# Nanobody variants against Otu1

Our target is the putative ubiquitin thioesterase Otu1 of Schizosaccharomyces pombe: MSSLRLRLKYENQSAVETVEANATVGSFLDLVAAKFSLPRNSIALKFGFPPQDIPLVNSDVPLSTLVSSGQQILVLKNAATSFSTNEPAKPPIPNAATKPTFPPQTEISNPPAVSHQSKNTSQDPPYVSTPIGDIALRVMPDDNSCLFRALSKPLGFSPYELREIVANQVLSNPDIYSTAILGKPSIEYASWIRKETSWGGYIELSILSSHFGVEICSVDVKTGRVDSYNPQPATGQRTYIVYSGIHYDLAALAAVLWDTDVDVVLFDASDVTITPYVQQLASLLKNMHYYTDTASFSIRCTICGTGLVGEKDATAHALATGHTQFGEY

We start from this 125-residue nanobody: DVQLVESGGGLVQPGGSLRLSCAASGFTFSHYNVGWFRQAPGKEREFIGAISYGGSYTEYADSVKGRFTISRDNSKNTLYLQMNSLRPEDTAVYYCAKDRGESYYWRSPEAYDYWGQGTLVTVSS

Computed backbone of the complex, before any changes:
Amino acid sequence: MSSLRLRLKYENQSAVETVEANATVGSFLDLVAAKFSLPRNSIALKFGFPPQDIPLVNSDVPLSTLVSSGQQILVLKNAATSFSTNEPAKPPIPNAATKPTFPPQTEISNPPAVSHQSKNTSQDPPYVSTPIGDIALRVMPDDNSCLFRALSKPLGFSPYELREIVANQVLSNPDIYSTAILGKPSIEYASWIRKETSWGGYIELSILSSHFGVEICSVDVKTGRVDSYNPQPATGQRTYIVYSGIHYDLAALAAVLWDTDVDVVLFDASDVTITPYVQQLASLLKNMHYYTDTASFSIRCTICGTGLVGEKDATAHALATGHTQFGEY
Amino acid sequence: DVQLVESGGGLVQPGGSLRLSCAASGFTFSHYNVGWFRQAPGKEREFIGAISYGGSYTEYADSVKGRFTISRDNSKNTLYLQMNSLRPEDTAVYYCAKDRGESYYWRSPEAYDYWGQGTLVTVSS
């Protein structure tokens, strides 16, 4: 396909826009300005997880080199123009002695456990301290394989292999994975999920949970809701992924915050204390605005007319009714 | 035996361009992510960029974004690095690396289980 389908979020407003694959950052910025009635030079655009700026100074750059179809674009109205109008900088040069404080255990309202720097260079990940140690977010690359990447370490297989497992399960069980459930014939679904550009979601989590016997708990950053994918049969192990809208990351107990090789990523499913700790991490991430608001998507079943909100609602509707044709409002 | 062999290094003037190749053998190349790292004398190994097993996704270090382009040709089992607008600070030994598959991100050297011997790039001032 030669188009990008993007989810735009501005304050409490959301829209899905389809732009041509050759659309530039500049032409997209014009579209956003018109859509939300904003002055063009007051707009900042962010994408990905954590949210990163779309560089607006290079307006001739094709948008497709920066973002992928299906991503959310966070639209912000800022006070600065493109030539950087920061608020008056507090002098970062303290000629007066800034007291050399050892860290008091008093928490300020902006907790120091949260890193604010770009994190592509070995900075601390988001984490919360708990009685059992640090529960840290392990951020996945922002691509369409993030679900499979997040599950690679807990399940012990590469994203390629996890996709193959899903495809084979779909093909081996066509009575379960019918066209009504999948939205396409099982053979076509299997070919589709093998492509690295295909997103994984509810169906894939359910299949992988049951295949490995591992409970997968998806903790939603925005709402704190826990969706559990319960295996049959169960090994008694559980893993936690963090869902931020259209992106999955992994929650880990980090024995060493900067060393992912020693992470604990599988937990005893009977341990009731872990879920609240991951929900504390989700709450921290919510305060950082580390989420995409997929609940604002307006979807309608074109077969029965039922109004639906978000991908999970559409998937649940398909499972309950067999209806797999959806349109936007 | 898994092998990764870099080539294409050499001496280049600042502002110049150079294209590195990495020939892979001993594994199914199209099943694994691959990446480029570099190491300047006296420094730790630095992530340059990575490309997904199907070639659809790339990631770059901030220091090279916009100047370097990673590509792969799965029919030839070859990974490439096109380096443009080269600077003296790009002088390093460049390594290609194969993702071990069960690591969940690709910026860290521990995500990779096999490495090439490296090819030297010198950007002379």
């Amino acid at each position: 396909m030669s188009s990008l389908r993007l989810r735009l979020k501005y304050e409490n407003q959301s829209a899905v826009e389809t732009v041509e694959a050759n659309a530039t950052v500049g032409s997209f910025l014009d579209l956003v300005a018109a859509k939300f009635s904003l002055p063009r030079n007051s707009i900042a655009l962010k994408f990905g997880f954590p949210p990163q700026d779309i560089p607006l100074v290079n307006s001739d750059v094709p948008l497709s080199t920066l973002v992928s179809s299906g991503q959310q674009i966070l639209v912000l109205k800022n006070a600065a123009t493109s030539f950087s109008t920061n608020e008056p900088a507090k002098p970062p040069i303290p000629n007066a002695a800034t007291k050399p404080t050892f860290p008091p255990q008093t928490e300020i309202s902006n907790p120091p456990a949260v890193s604010h720097q770009s994190k592509n260079t070995s900075q601390d990940p988001p984490y919360v301290s708990t009685p059992i140690g640090d529960i840290a977010l392990r951020v996945m690359p922002d691509d369409n394989s993030c679900l499979f990447r997040a599950l690679s370490k807990p399940l012990g297989f590469s994203p390629y292999e996890l996709r193959e497992i899903v495809a084979n399960q779909v093909l081996s069980n066509p009575d379960i994975y019918s066209t009504a459930i999948l939205g396409k014939p099982s053979i076509e679904y299997a070919s589709w999920i093998r492509k690295e550009t295909s997103w994984g979601g509810y169906i894939e989590l359910s299949i992988l949970s049951s295949h490995f016997g591992v409970e997968i708990c998806s903790v939603d950053v925005k709402t704190g809701r826990v969706d559990s994918y319960n295996p049959q049969p169960a090994t008694g192990q559980r893993t936690y992924i963090v869902y931020s809208g259209i992106h999955y990351d992994l929650a880990a107990l980090a024995a060493v915050l900067w060393d992912t090789d020693v992470d604990v990523v599988l937990f005893d499913a009977s341990d009731v204390t872990i879920t609240p700790y991951v929900q504390q991490l989700a709450s921290l991430l919510k305060n950082m605005h580390y989420y995409t608001d997929t609940a604002s998507f307006s979807i309608r079943c074109t077969i029965c007319g039922t109004g639906l909100v978000g991908e999970k609602d559409a998937t649940a509707h398909a499972l309950a009714t067999g209806h797999t044709q959806f349109g936007e409002y | 035996d898994v092998q990764l062999v870099e080539s294409g290094g050499g001496l280049v003037q600042p502002g110049g361009s150079l294209r590195l190749s990495c020939a892979a053998s001993g594994f199914t190349f199209s099943h694994y992510n691959v990446g480029w790292f570099r190491q300047a004398p006296g420094k730790e190994r630095e992530f340059i960029g990575a490309i997904s097993y199907g070639g659809s996704y790339t990631e770059y270090a901030d220091s090279v974004k916009g100047r370097f382009t990673i590509s792969r040709d799965n029919s030839k089992n070859t990974l490439y690095l096109q380096m443009n607008s080269l600077r003296p600070e790009d002088t390093a030994v460049y390594y290609c690396a194969k993702d071990r598959g069960e690591s969940y991100y690709w910026r860290s050297p521990e995500a990779y289980d096999y490495w090439g011997q490296g090819t030297l790039v010198t950007v002379s001032s």

Let's look at the site, numbering each chain sequentially rather than by an antibody scheme. The binder's CDR1 loop meets target Tyr160, CDR2 gathers around target Glu196, and CDR3 reaches from target Met140 and Arg149 to an acidic loop carrying Asp259, Asp261 and Asp263. Every structure and outcome here comes from a computer prediction, with nothing measured at the bench. Each trial edits the best binder so far, which we call the template.

1. We begin with aspartate in place of Tyr104 in CDR3. The tyrosine lies against target Arg138, Met140, Lys153, Leu250 and Thr260, and hydrogen-bonds to Asp263. The variant ranks far lower, and the model cannot place it reliably. Presumably a short, charged side chain cannot fill the ring's space.

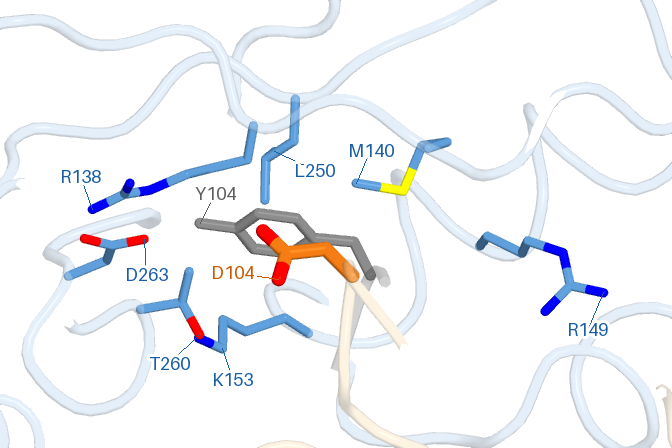
Aspartate (orange) in place of Tyr104 (gray), with the old binder overlaid on the new pose and target residues, including Met140, Lys153 and Asp263, in blue. Each close-up shows one of several predicted models, with close polar atoms joined by dashes; some don't hold up in repeat predictions, and the text doesn't count them.

2. Next comes leucine in place of Glu59, a CDR2 residue that just grazes target Pro141. This ranks worse. Leucine rests on target Ser118, while binder Tyr105 loses target Thr260. Trading the charge for a hydrophobic group is apparently not enough here.

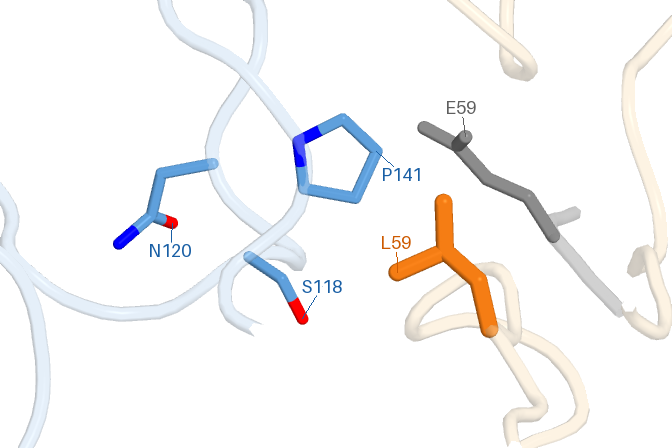
Leucine in place of Glu59, with target Ser118, Asn120 and Pro141.

3. Now take tyrosine in place of Glu59, again at the edge of target Pro141. The design is predicted to bind better and becomes the template. Tyrosine sits against that proline and hydrogen-bonds to target Asp143, and the backbone of binder Ser103 bonds to target Arg149. A ring with a polar tip probably suits this pairing of proline and aspartate.

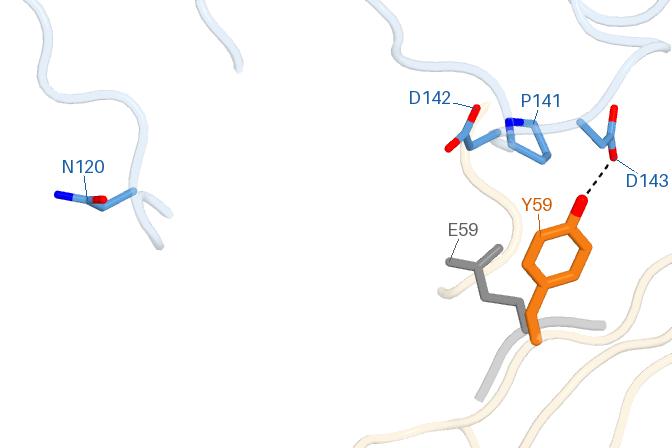
Tyrosine in place of Glu59, with target Pro141, Asp142 and Asp143.

4. Staying in CDR2, we have arginine in place of Gly55, whose backbone hydrogen-bonds to target Glu196. By the model, this variant is far less likely to bind. No dependable arrangement emerges, but the turn around that glutamate may need glycine's small size or backbone freedom.

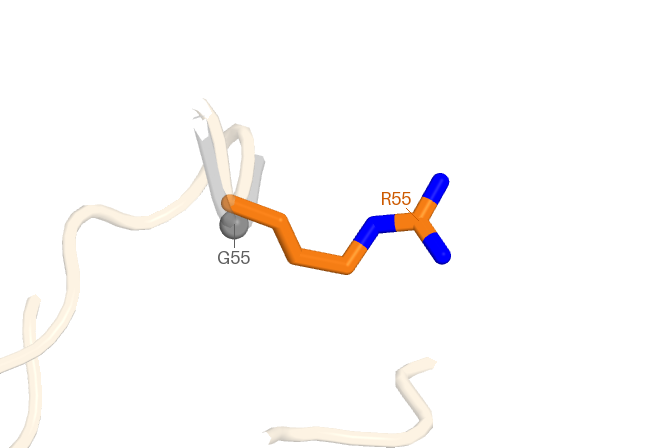
Arginine in place of Gly55, with the old binder overlaid on the new pose.

5. In CDR3, consider asparagine in place of Gly101, which lightly brushes target Ser152, Phe157, Ser158 and Pro159. It probably ranks lower, so glycine stays. Asparagine meets target Ser158 and makes a backbone hydrogen bond to Ser152. However, binder Asp99 and Ser103 lose their links to target Arg149, which may outweigh those gains.

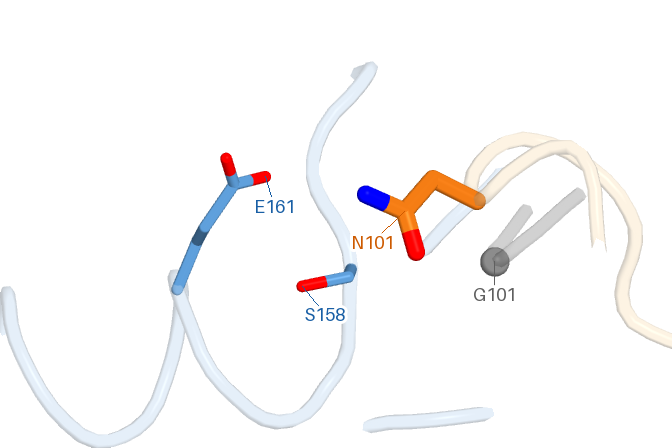
Asparagine in place of Gly101, with target Ser158 and Glu161.

6. Over in CDR1, the edit is aspartate in place of Asn33, which scarcely reaches target Arg149. This ranks higher, and we carry it forward. The binder shifts, and Asp33 forms a salt bridge with that arginine as binder Asp99 and Ser103 let go of it. Position 33 seems a favorable spot from which to meet the positive charge.

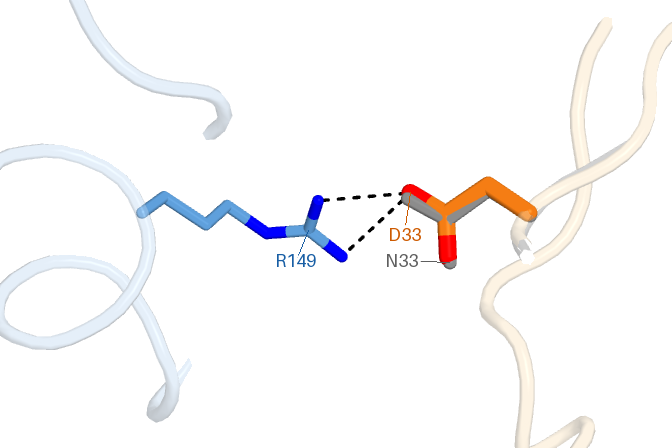
Aspartate in place of Asn33 beside target Arg149, with the old binder overlaid on the new pose.

7. Then comes threonine in place of Glu102, a CDR3 residue currently resting on target Ser152. The variant ranks better and is our new template. The pose moves again, with threonine against target Gly156 and Phe157. A compact, neutral side chain plausibly fits this uncharged patch more comfortably than a long acid.

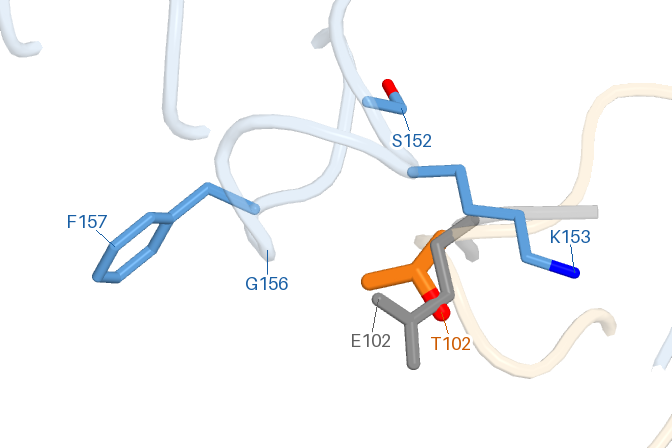
Threonine in place of Glu102, with target Ser152, Lys153, Gly156 and Phe157.

8. Two edits arrive together: glutamine in place of Asp33, the partner of target Arg149, and histidine in place of Glu110, which touches target Asp261 from CDR3. The pair is predicted to bind worse. Glutamine keeps only a hydrogen bond to the arginine, and histidine hardly meets the aspartate. Losing the salt bridge is a plausible cause, though neither edit is tested alone.

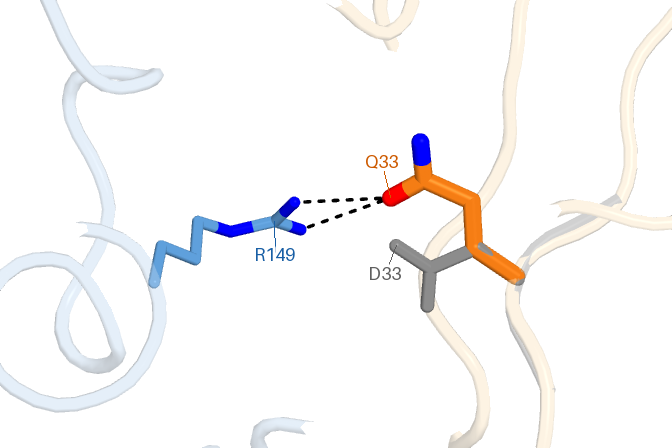
Glutamine in place of Asp33 beside target Arg149, with the old binder overlaid on the new pose.

9. Histidine in place of Glu110, beside target Asp261, now comes with serine in place of Gly101, which skims target Ser152 and Ser158. The ranking is about level, and the template stands. Serine contacts both target serines, while histidine again makes little contact. This points toward the glutamine as the previous trial's problem, although the present edits could be offsetting each other.

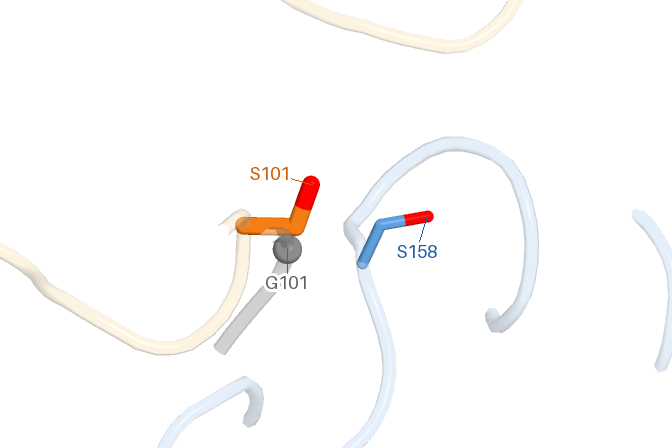
Serine in place of Gly101, with target Ser158.

10. Here we have methionine in place of His31 in CDR1 and asparagine in place of Tyr57 in CDR2. The histidine hydrogen-bonds to target Tyr160; the tyrosine covers target Asp143, Asn144, Glu196 and Thr197, bonding to Asn144. Together the edits rank lower. Methionine touches target Tyr160 and Glu161 without a hydrogen bond, and asparagine retains only target Asp143. Either loss could be responsible.

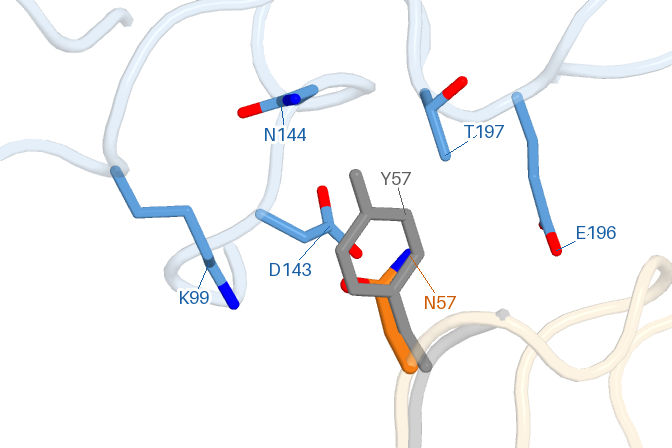
Asparagine in place of Tyr57, with target Asp143, Asn144, Glu196 and Thr197.

11. Back in CDR3, take glutamate in place of Tyr105 and arginine in place of Glu110. The old residues lean on target Thr260 and Asp261, respectively. The model makes this design more likely to bind, and both edits join the template. Glutamate keeps the threonine contact, and arginine forms a salt bridge with target Asp259. A positive charge facing the acidic loop is a reasonable explanation, but we cannot divide the credit.

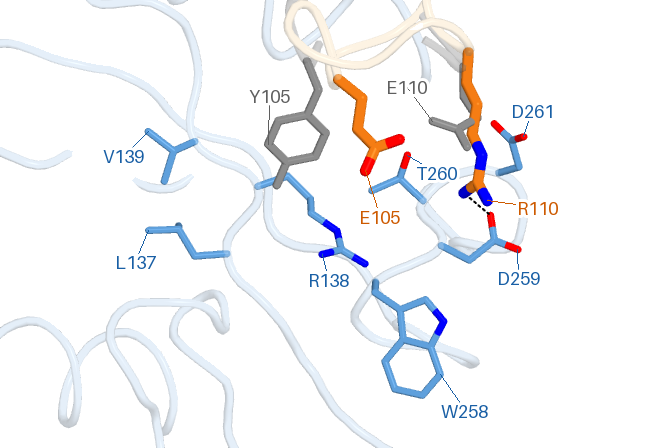
Glutamate in place of Tyr105 and arginine in place of Glu110, with target Asp259, Thr260 and Asp261.

12. What about asparagine in place of His31, which both touches and hydrogen-bonds to target Tyr160? It ranks worse. Asparagine stays in contact but drops the bond, as methionine did. That bond probably matters, since the design falls despite a new salt bridge from binder Arg107 to target Glu107.

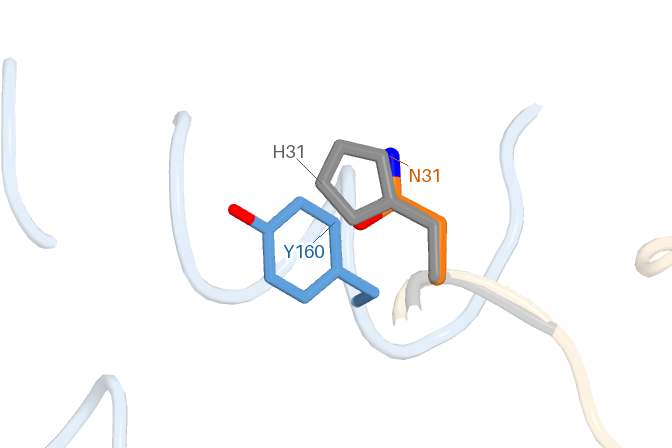
Asparagine in place of His31 beside target Tyr160, with the old binder overlaid on the new pose.

13. We turn to asparagine in place of Glu105, which lies against target Thr260. Predicted binding is essentially unchanged, so glutamate stays. Asparagine holds the same contact, suggesting that a negative charge is unnecessary here.

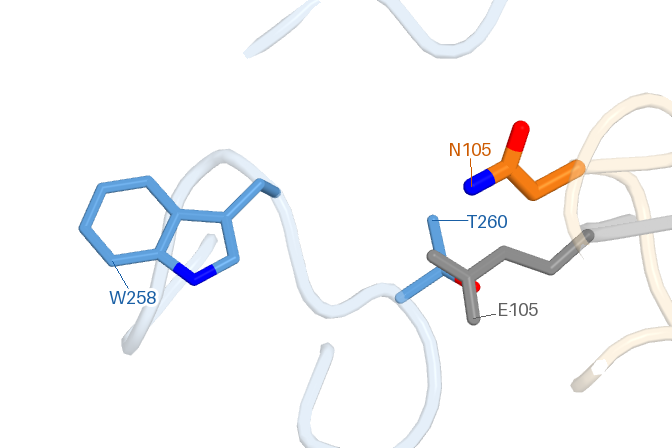
Asparagine in place of Glu105, with target Trp258 and Thr260.

14. Now consider leucine in place of Gly101, only faintly in touch with target Phe157 and its neighbors. It ranks about the same and is not kept. Leucine settles on target Phe157 and Ser158, but binder Thr102 loses its packing and binder His31 its hydrogen bond. The gains and losses may simply cancel.

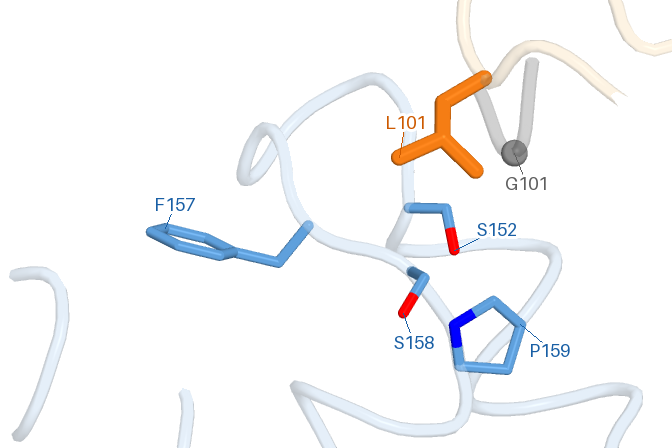
Leucine in place of Gly101 near target Phe157 and Ser158, with the old binder overlaid on the new pose.

Our best design is therefore the one from trial 11, which ranks far higher than the start and carries Asp33, Tyr59, Thr102, Glu105 and Arg110: DVQLVESGGGLVQPGGSLRLSCAASGFTFSHYDVGWFRQAPGKEREFIGAISYGGSYTYYADSVKGRFTISRDNSKNTLYLQMNSLRPEDTAVYYCAKDRGTSYEWRSPRAYDYWGQGTLVTVSS

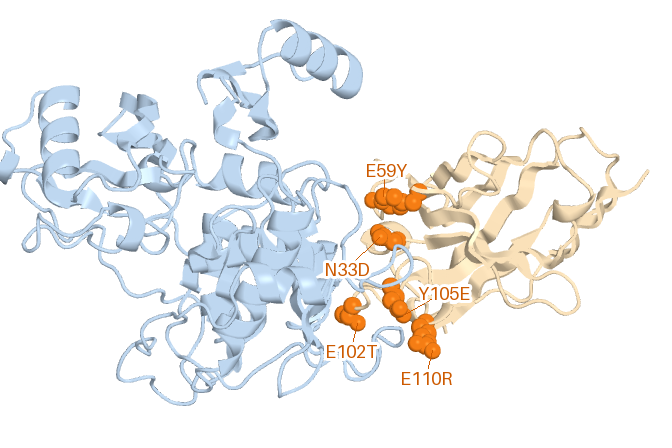
The final complex, with the target pale blue, the binder pale orange and side chains that differ from the start as orange spheres.

So what does Otu1 want from a binder? The predictions favor keeping Tyr104 against the target's Met140 patch and Gly55 in the turn around target Glu196. They favor histidine at 31 bonding to target Tyr160, an acid at 33 facing target Arg149, tyrosine at 59 spanning target Pro141 and Asp143, and a small neutral residue at 102. Tyrosine at 57 and arginine at 110 also look useful, though that evidence comes from paired edits. Binder positions 101 and 105 are more forgiving, apart from a probable cost for asparagine at 101. Above all, the predictions argue against trading the ring at 104 for a short acid, or the glycine at 55 for a bulky, charged residue.